Our starting design is an 87-residue minibinder that rests two helices and the end of a strand against an ester cyclase from Actinomycetes. Every structure and binding outcome here is a computer prediction; nothing comes from an assay.

The target: MGDPGGPKHGIPAALEFYRQLCKDFRAEKEERTHTYYSEDAVTIENAMTGTVPNSFMGLPGNGRRISFRILHVFEFRDGRISRENVWLDGASIVAQLTAPAQAG

The starting binder: NKNTLTMTIPKKDPDMRALVKKLLDHFFDPGAIFALLGLAFDSIAKFETDDDITATVTKTDDEMRFDAVDKNGNTDSVAVPTMKASN

On the binder's first helix, M16 lies against target F76 and G79 to I81, while L24 reaches target R32 and I44. The second helix sets F34 against target I44, H72 and F74. Near the binder's tail, V80, P81 and M83 gather around target Y18. Each round mutates the best design so far, the incumbent.

## Round 1: positions 24, 82 and 83

With L24I, T82V and M83K, predicted affinity falls sharply. No reliable pose emerges, so we can only reason from the old contacts. Binder M83 nestles among target Y18, L21, C22, A27 and M48, a largely nonpolar patch that probably suits lysine poorly. Branching at binder position 24 could also matter, whereas T82 only grazes the target.

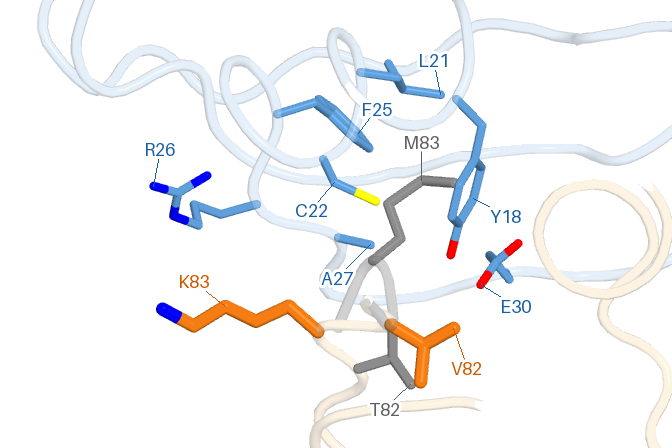
Binder M83K and T82V, laid onto the earlier pose near target Y18, L21 and C22, with old side chains gray, new ones orange and target residues blue. The close-ups each come from a single predicted structure, whose polar contacts are dashed; a bond that most other predictions lack is treated as absent in the text.

## Round 2: positions 12, 24 and 34

K12V, L24A and F34D come out far behind in the prediction, without a dependable pose. Binder K12 has no lasting contact to lose. Alanine, however, shortens the side chain meeting target I44, and aspartate brings charge to the surface around target F74. Either could be costly.

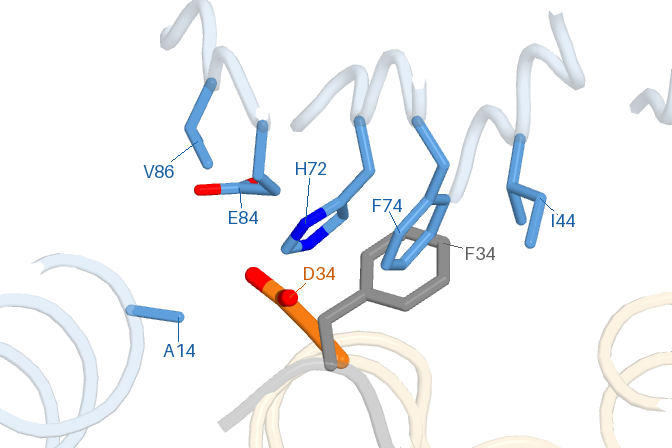
Binder F34D beside target I44, H72 and F74.

## Round 3: positions 16 and 24

The M16F and L24F variant is expected to be a weaker binder. F16 keeps target F76, G79 and R80 but loses I81 and the backbone hydrogen bond to G79. F24 adds target F74, while binder P30 leaves target I44. The rigid rings may fit less comfortably than the side chains they replace.

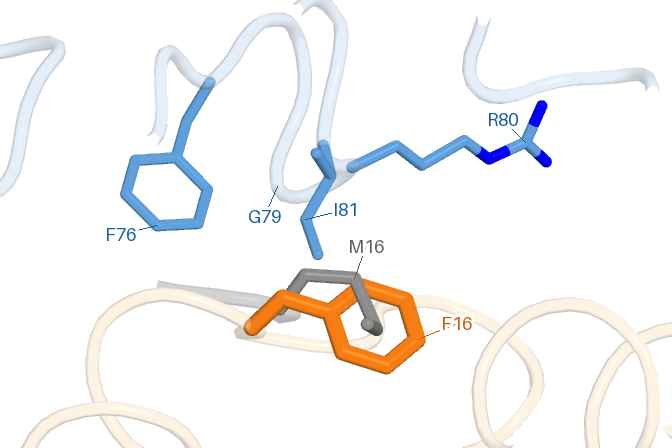
Binder M16F with target F76, G79, R80 and I81.

## Round 4: positions 17, 24 and 34

R17H, L24Y and F34I leave predicted affinity about level. Histidine hydrogen-bonds to the backbone of target S38 and A41, where arginine used S38 and E39. Y24 adds a hydrogen bond to target N46, and I34 trades target I44 for E84. Binder M83 loses target Y18 and C22, so gains and losses may cancel.

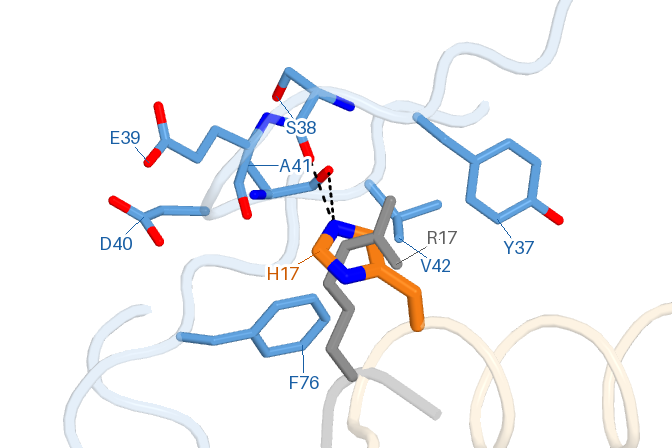
Binder R17H near target Y37, S38, E39 and A41.

## Round 5: positions 31, 34 and 85

The prediction is essentially unchanged by G31T, F34W and A85G. Threonine hydrogen-bonds to target H72, and tryptophan gives up target I44 while spreading toward A14, F17 and E84 to V86. Binder position 85 goes from marginal contact to no steady contact. Touching more of the target does not guarantee a better prediction.

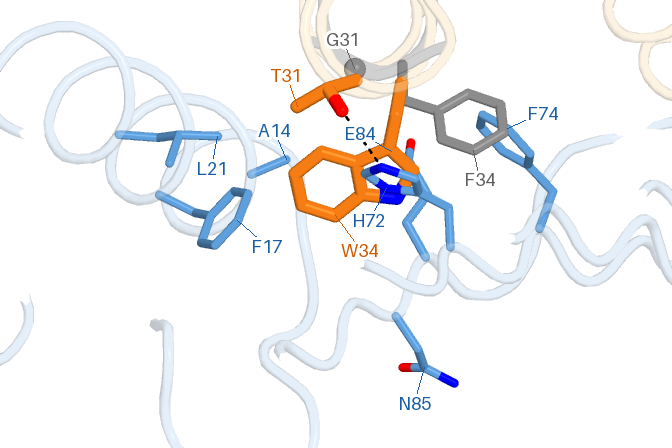
Binder F34W and G31T with target A14, F17, H72 and F74.

## Round 6: positions 34, 41 and 83

F34H, F41M and M83R bring a steep drop in predicted affinity. The model cannot place this binder with confidence. Binder F41 has no steady partner, but the other mutations put polar groups where nonpolar side chains met target F74 and L21. That seems the likelier trouble, though we cannot separate the two.

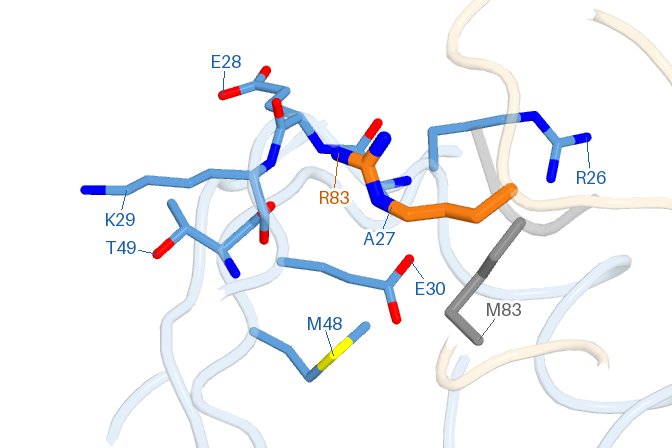
Binder M83R, laid onto the earlier pose, near target A27, E30 and M48.

## Round 7: positions 81 and 85

With P81Y and A85I, we expect a much weaker binder. Again there is no trustworthy pose. Binder P81 touches target C22 and hydrogen-bonds through its backbone to Y18, and proline's rigidity may hold that arrangement. Isoleucine also adds bulk where alanine just brushes target R26 and A27.

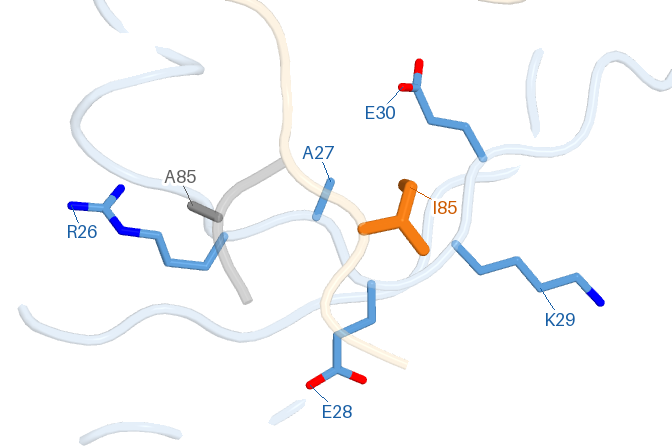
Binder A85I, laid onto the earlier pose, beside target R26, A27 and E28.

## Round 8: positions 21 and 34

K21E and F34M come out ahead in the prediction, giving us a new incumbent. Binder position 21 lies on target Y37 with either charge. Methionine keeps target H72 and F74, leaves I44, and reaches A14, V73, E84 and N85, while binder F28 settles against target R32, I44 and N46. A flexible nonpolar chain may follow this surface well, but the charge reversal could contribute too.

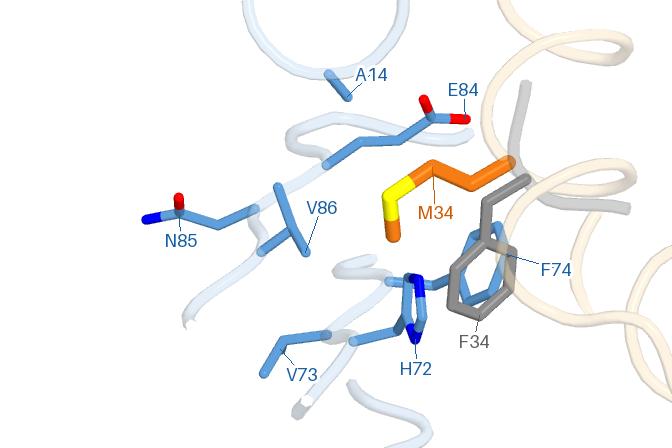
Binder F34M among target A14, H72, V73, F74 and E84.

## Round 9: positions 16 and 84

Predicted affinity falls with M16W and K84D. Tryptophan retains the backbone bond to target G79 but loses F76, and binder P14 comes off target R80. Binder position 84 only skims target A27 before and after. The lost packing may matter, as may adding negative charge near an acidic stretch of the target.

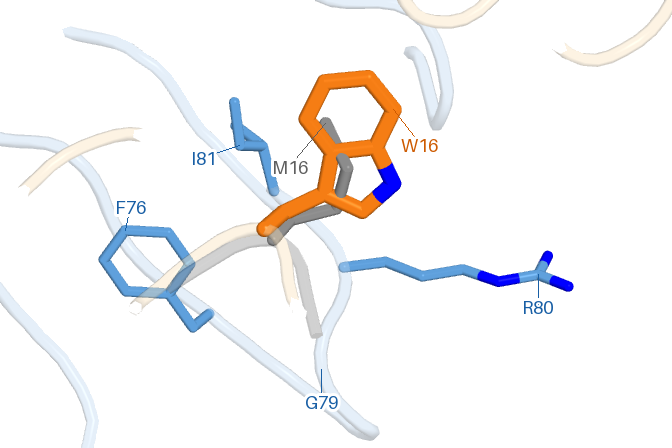
Binder M16W alongside target F76, G79, R80 and I81.

## Round 10: positions 16, 38 and 84

M16W, G38D and K84D finish far behind the incumbent in the prediction. W16 now holds only target G79, D38 presses on the nonpolar target I11, and D84 approaches the like charge of target E30. Only G38D distinguishes this variant from the previous one, suggesting that aspartate is a poor replacement for that glycine.

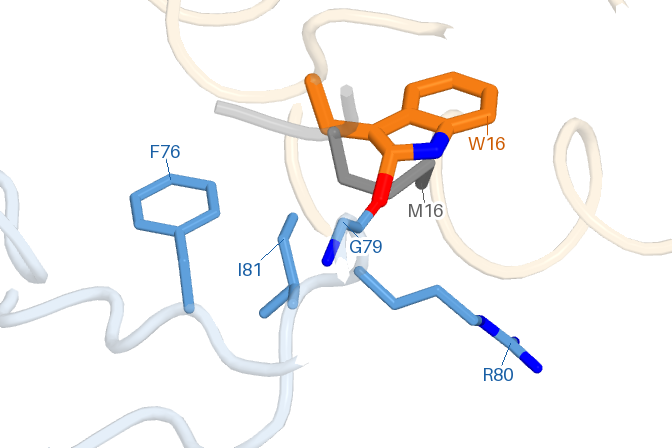
Binder M16W with target G79 and the surrounding F76, R80 and I81.

## Round 11: positions 34 and 86

M34I with S86D is expected to bind more weakly. The shorter, branched isoleucine keeps target F74 and E84 but loses A14, H72, V73 and N85. Neither residue at binder position 86 makes a steady contact. Reduced reach in this pose is a plausible cause, although the added charge is not ruled out.

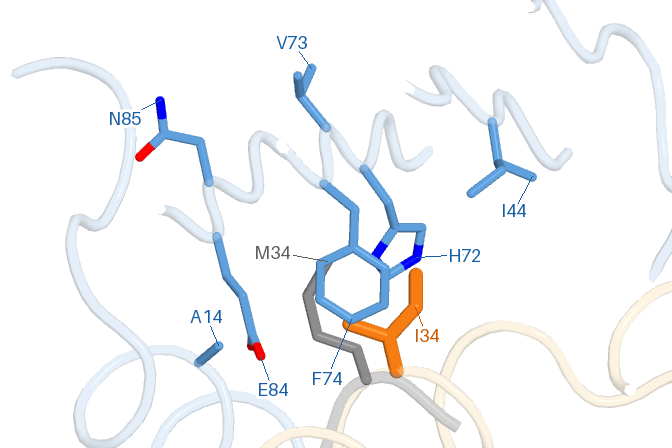
Binder M34I near target H72, F74 and E84.

## Round 12: positions 34 and 84

Pairing M34I with K84D lowers predicted affinity greatly. Isoleucine is left with target F74 alone, and binder F28 slips off target I44 and N46. D84 edges toward target E30. Every variant carrying K84D has lost ground, which makes it suspect, though it never appears by itself.

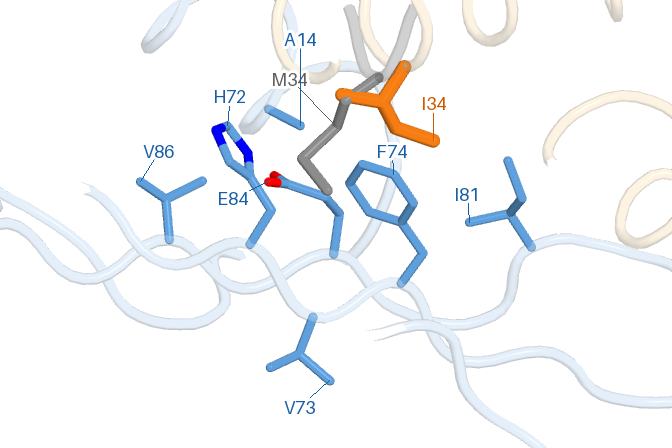
Binder M34I with target H72, V73 and F74.

## Round 13: positions 35 and 80

A35G and V80H yield a far weaker predicted binder, with no convincing pose. Both original residues touch target Y18, and binder A35 also meets target L15. Glycine removes a methyl group and can loosen a helix, while histidine is larger and more polar than valine. Either might disturb the packing around that tyrosine.

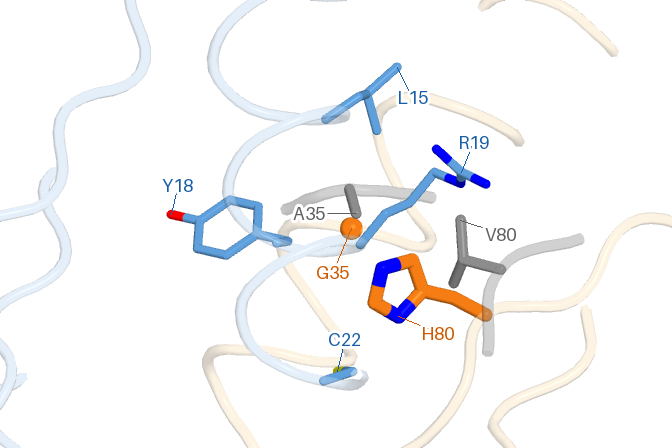
Binder V80H and A35G around target L15 and Y18.

## Round 14: positions 83 and 86

The prediction puts M83S and S86D behind the incumbent. Methionine's packing on target Y18, L21, C22 and M48 disappears, leaving serine faintly touching A27. D86 gains backbone hydrogen bonds with target E28 and E30, but these apparently do not repay the loss of nonpolar contact.

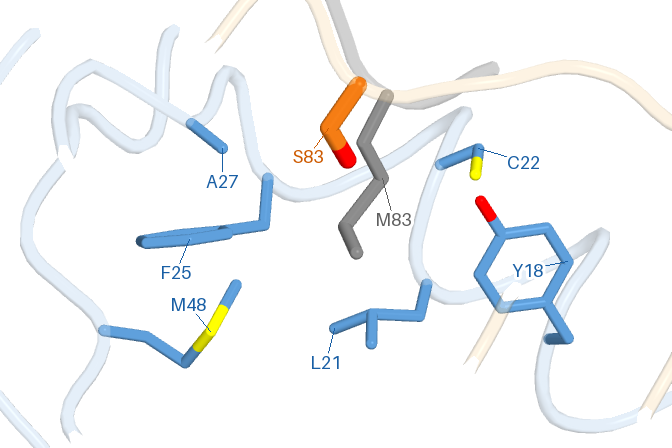
Binder M83S facing target Y18, L21, C22 and M48.

## Round 15: positions 16 and 35

With M16A and A35I, predicted affinity declines. Alanine preserves the backbone bond to target G79 but loses I81. Isoleucine adds target A14 to L15 and Y18, yet binder A32, V80 and M83 all stop packing on that tyrosine. The extra bulk may be pushing its neighbors away.

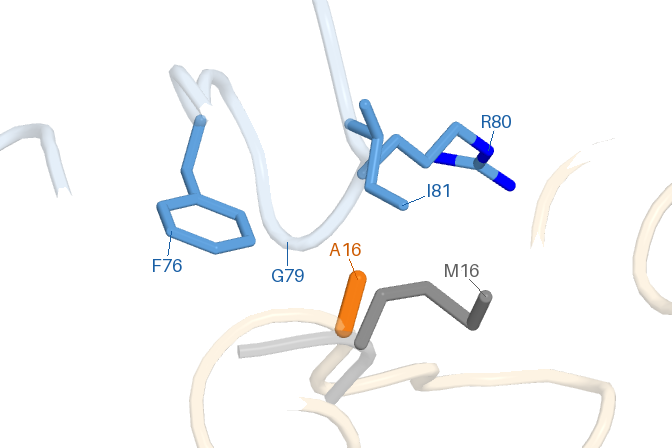
Binder M16A next to target F76, G79 and I81.

## Round 16: positions 16, 33 and 34

M16W, I33V and M34I raise predicted affinity, and this variant becomes the incumbent. The pose shifts. Tryptophan leaves target G79 to I81 and lies across Y37, D40, A41, V42 and F76, with binder R17 and V20 joining it on Y37. I34 meets target I44, H72 and F74, while binder position 33 loses its faint touch on F74.

M16W and M34I each appeared in losing variants, so their value seems to depend on context. The shift may give both a better seat, but we cannot credit any one mutation.

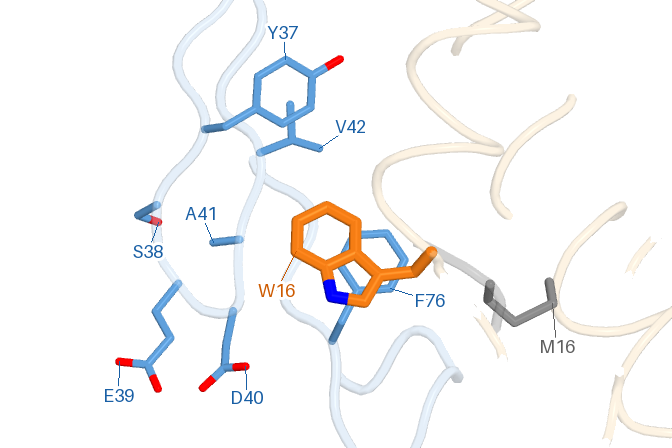
Binder M16W against target Y37, D40, A41, V42 and F76.

## Round 17: positions 16, 21 and 80

W16Y, E21M and V80K are expected to make a far weaker binder. The pose moves again, and tyrosine gives up tryptophan's broad footprint for a glancing touch on target G79. M21 keeps target Y37 and adds I44, but K80 abandons target Y18, and binder L24 loses target R32. Packing apparently suffers at both ends of the interface.

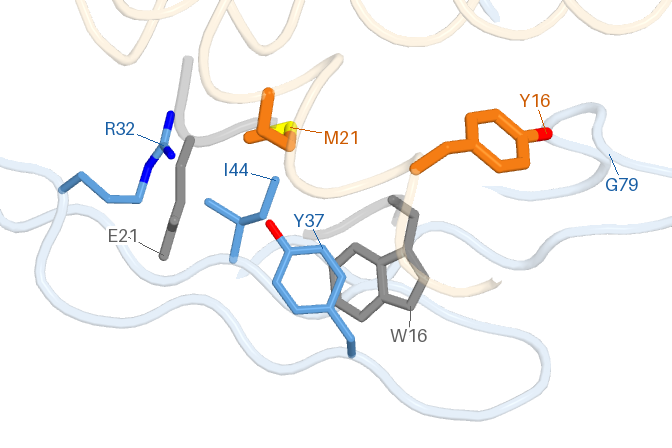
Binder W16Y and E21M, with the old binder laid onto the new pose, near target Y37, I44 and G79.

## Round 18: positions 34, 45 and 86

Predicted affinity drops a long way with I34Y, A45Y and S86N. Y34 keeps the same target partners, and Y45 stays on target R80 while adding a hydrogen bond to the G79 backbone. N86 loses serine's backbone bond to target A27 and its contact with E28, and binder V20 leaves target Y37. These changes do not clearly explain so large a fall.

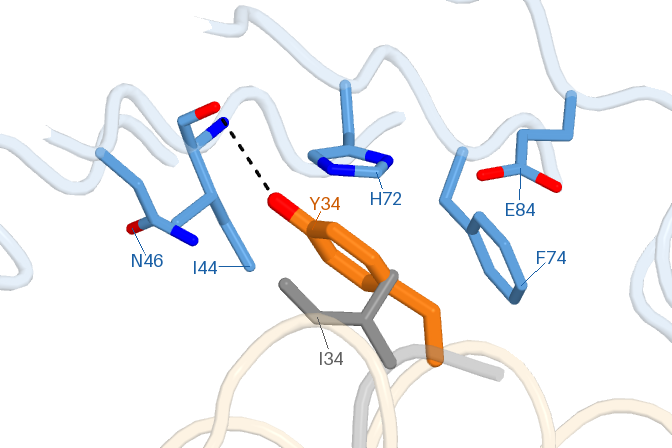
Binder I34Y with target I44, H72 and F74.

## The design and its target

The best design comes from round 16 and carries M16W, K21E, I33V and F34I relative to the start. It is predicted to bind far more strongly than the starting design, with a confidently modelled interface.

Its sequence: NKNTLTMTIPKKDPDWRALVEKLLDHFFDPGAVIALLGLAFDSIAKFETDDDITATVTKTDDEMRFDAVDKNGNTDSVAVPTMKASN

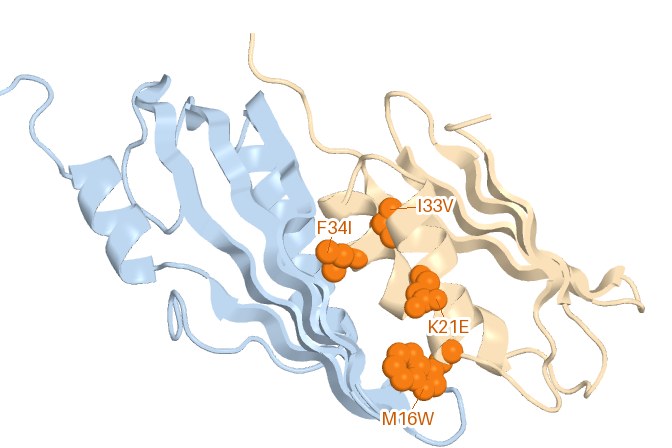
The final complex, target pale blue and binder pale orange, with side chains that differ from the start as orange spheres.

So what does this target want? The predictions favor nonpolar packing across neighboring patches. At binder position 16, they favor tryptophan when it can lie across target Y37, V42 and F76, with binder R17, V20 and E21 also on Y37. At position 34, they favor a hydrophobic side chain against target H72 and F74: methionine in the earlier pose, isoleucine in the shifted one.

Around target Y18, the predictions favor keeping a small alanine at binder position 35, valine at 80, proline at 81 and methionine at 83. Polar contacts complete the final model: binder L24 and D25 engage target R32 through a backbone hydrogen bond and a salt bridge, and binder K84 and S86 form backbone bonds with target A27.

The predictions disfavor variants with polar or charged residues at binder positions 34, 80 and 83, or aspartate at 38 and 84. Since mutations came in groups, most of these preferences are inferences, and each is best judged together with its neighbors and the pose they produce.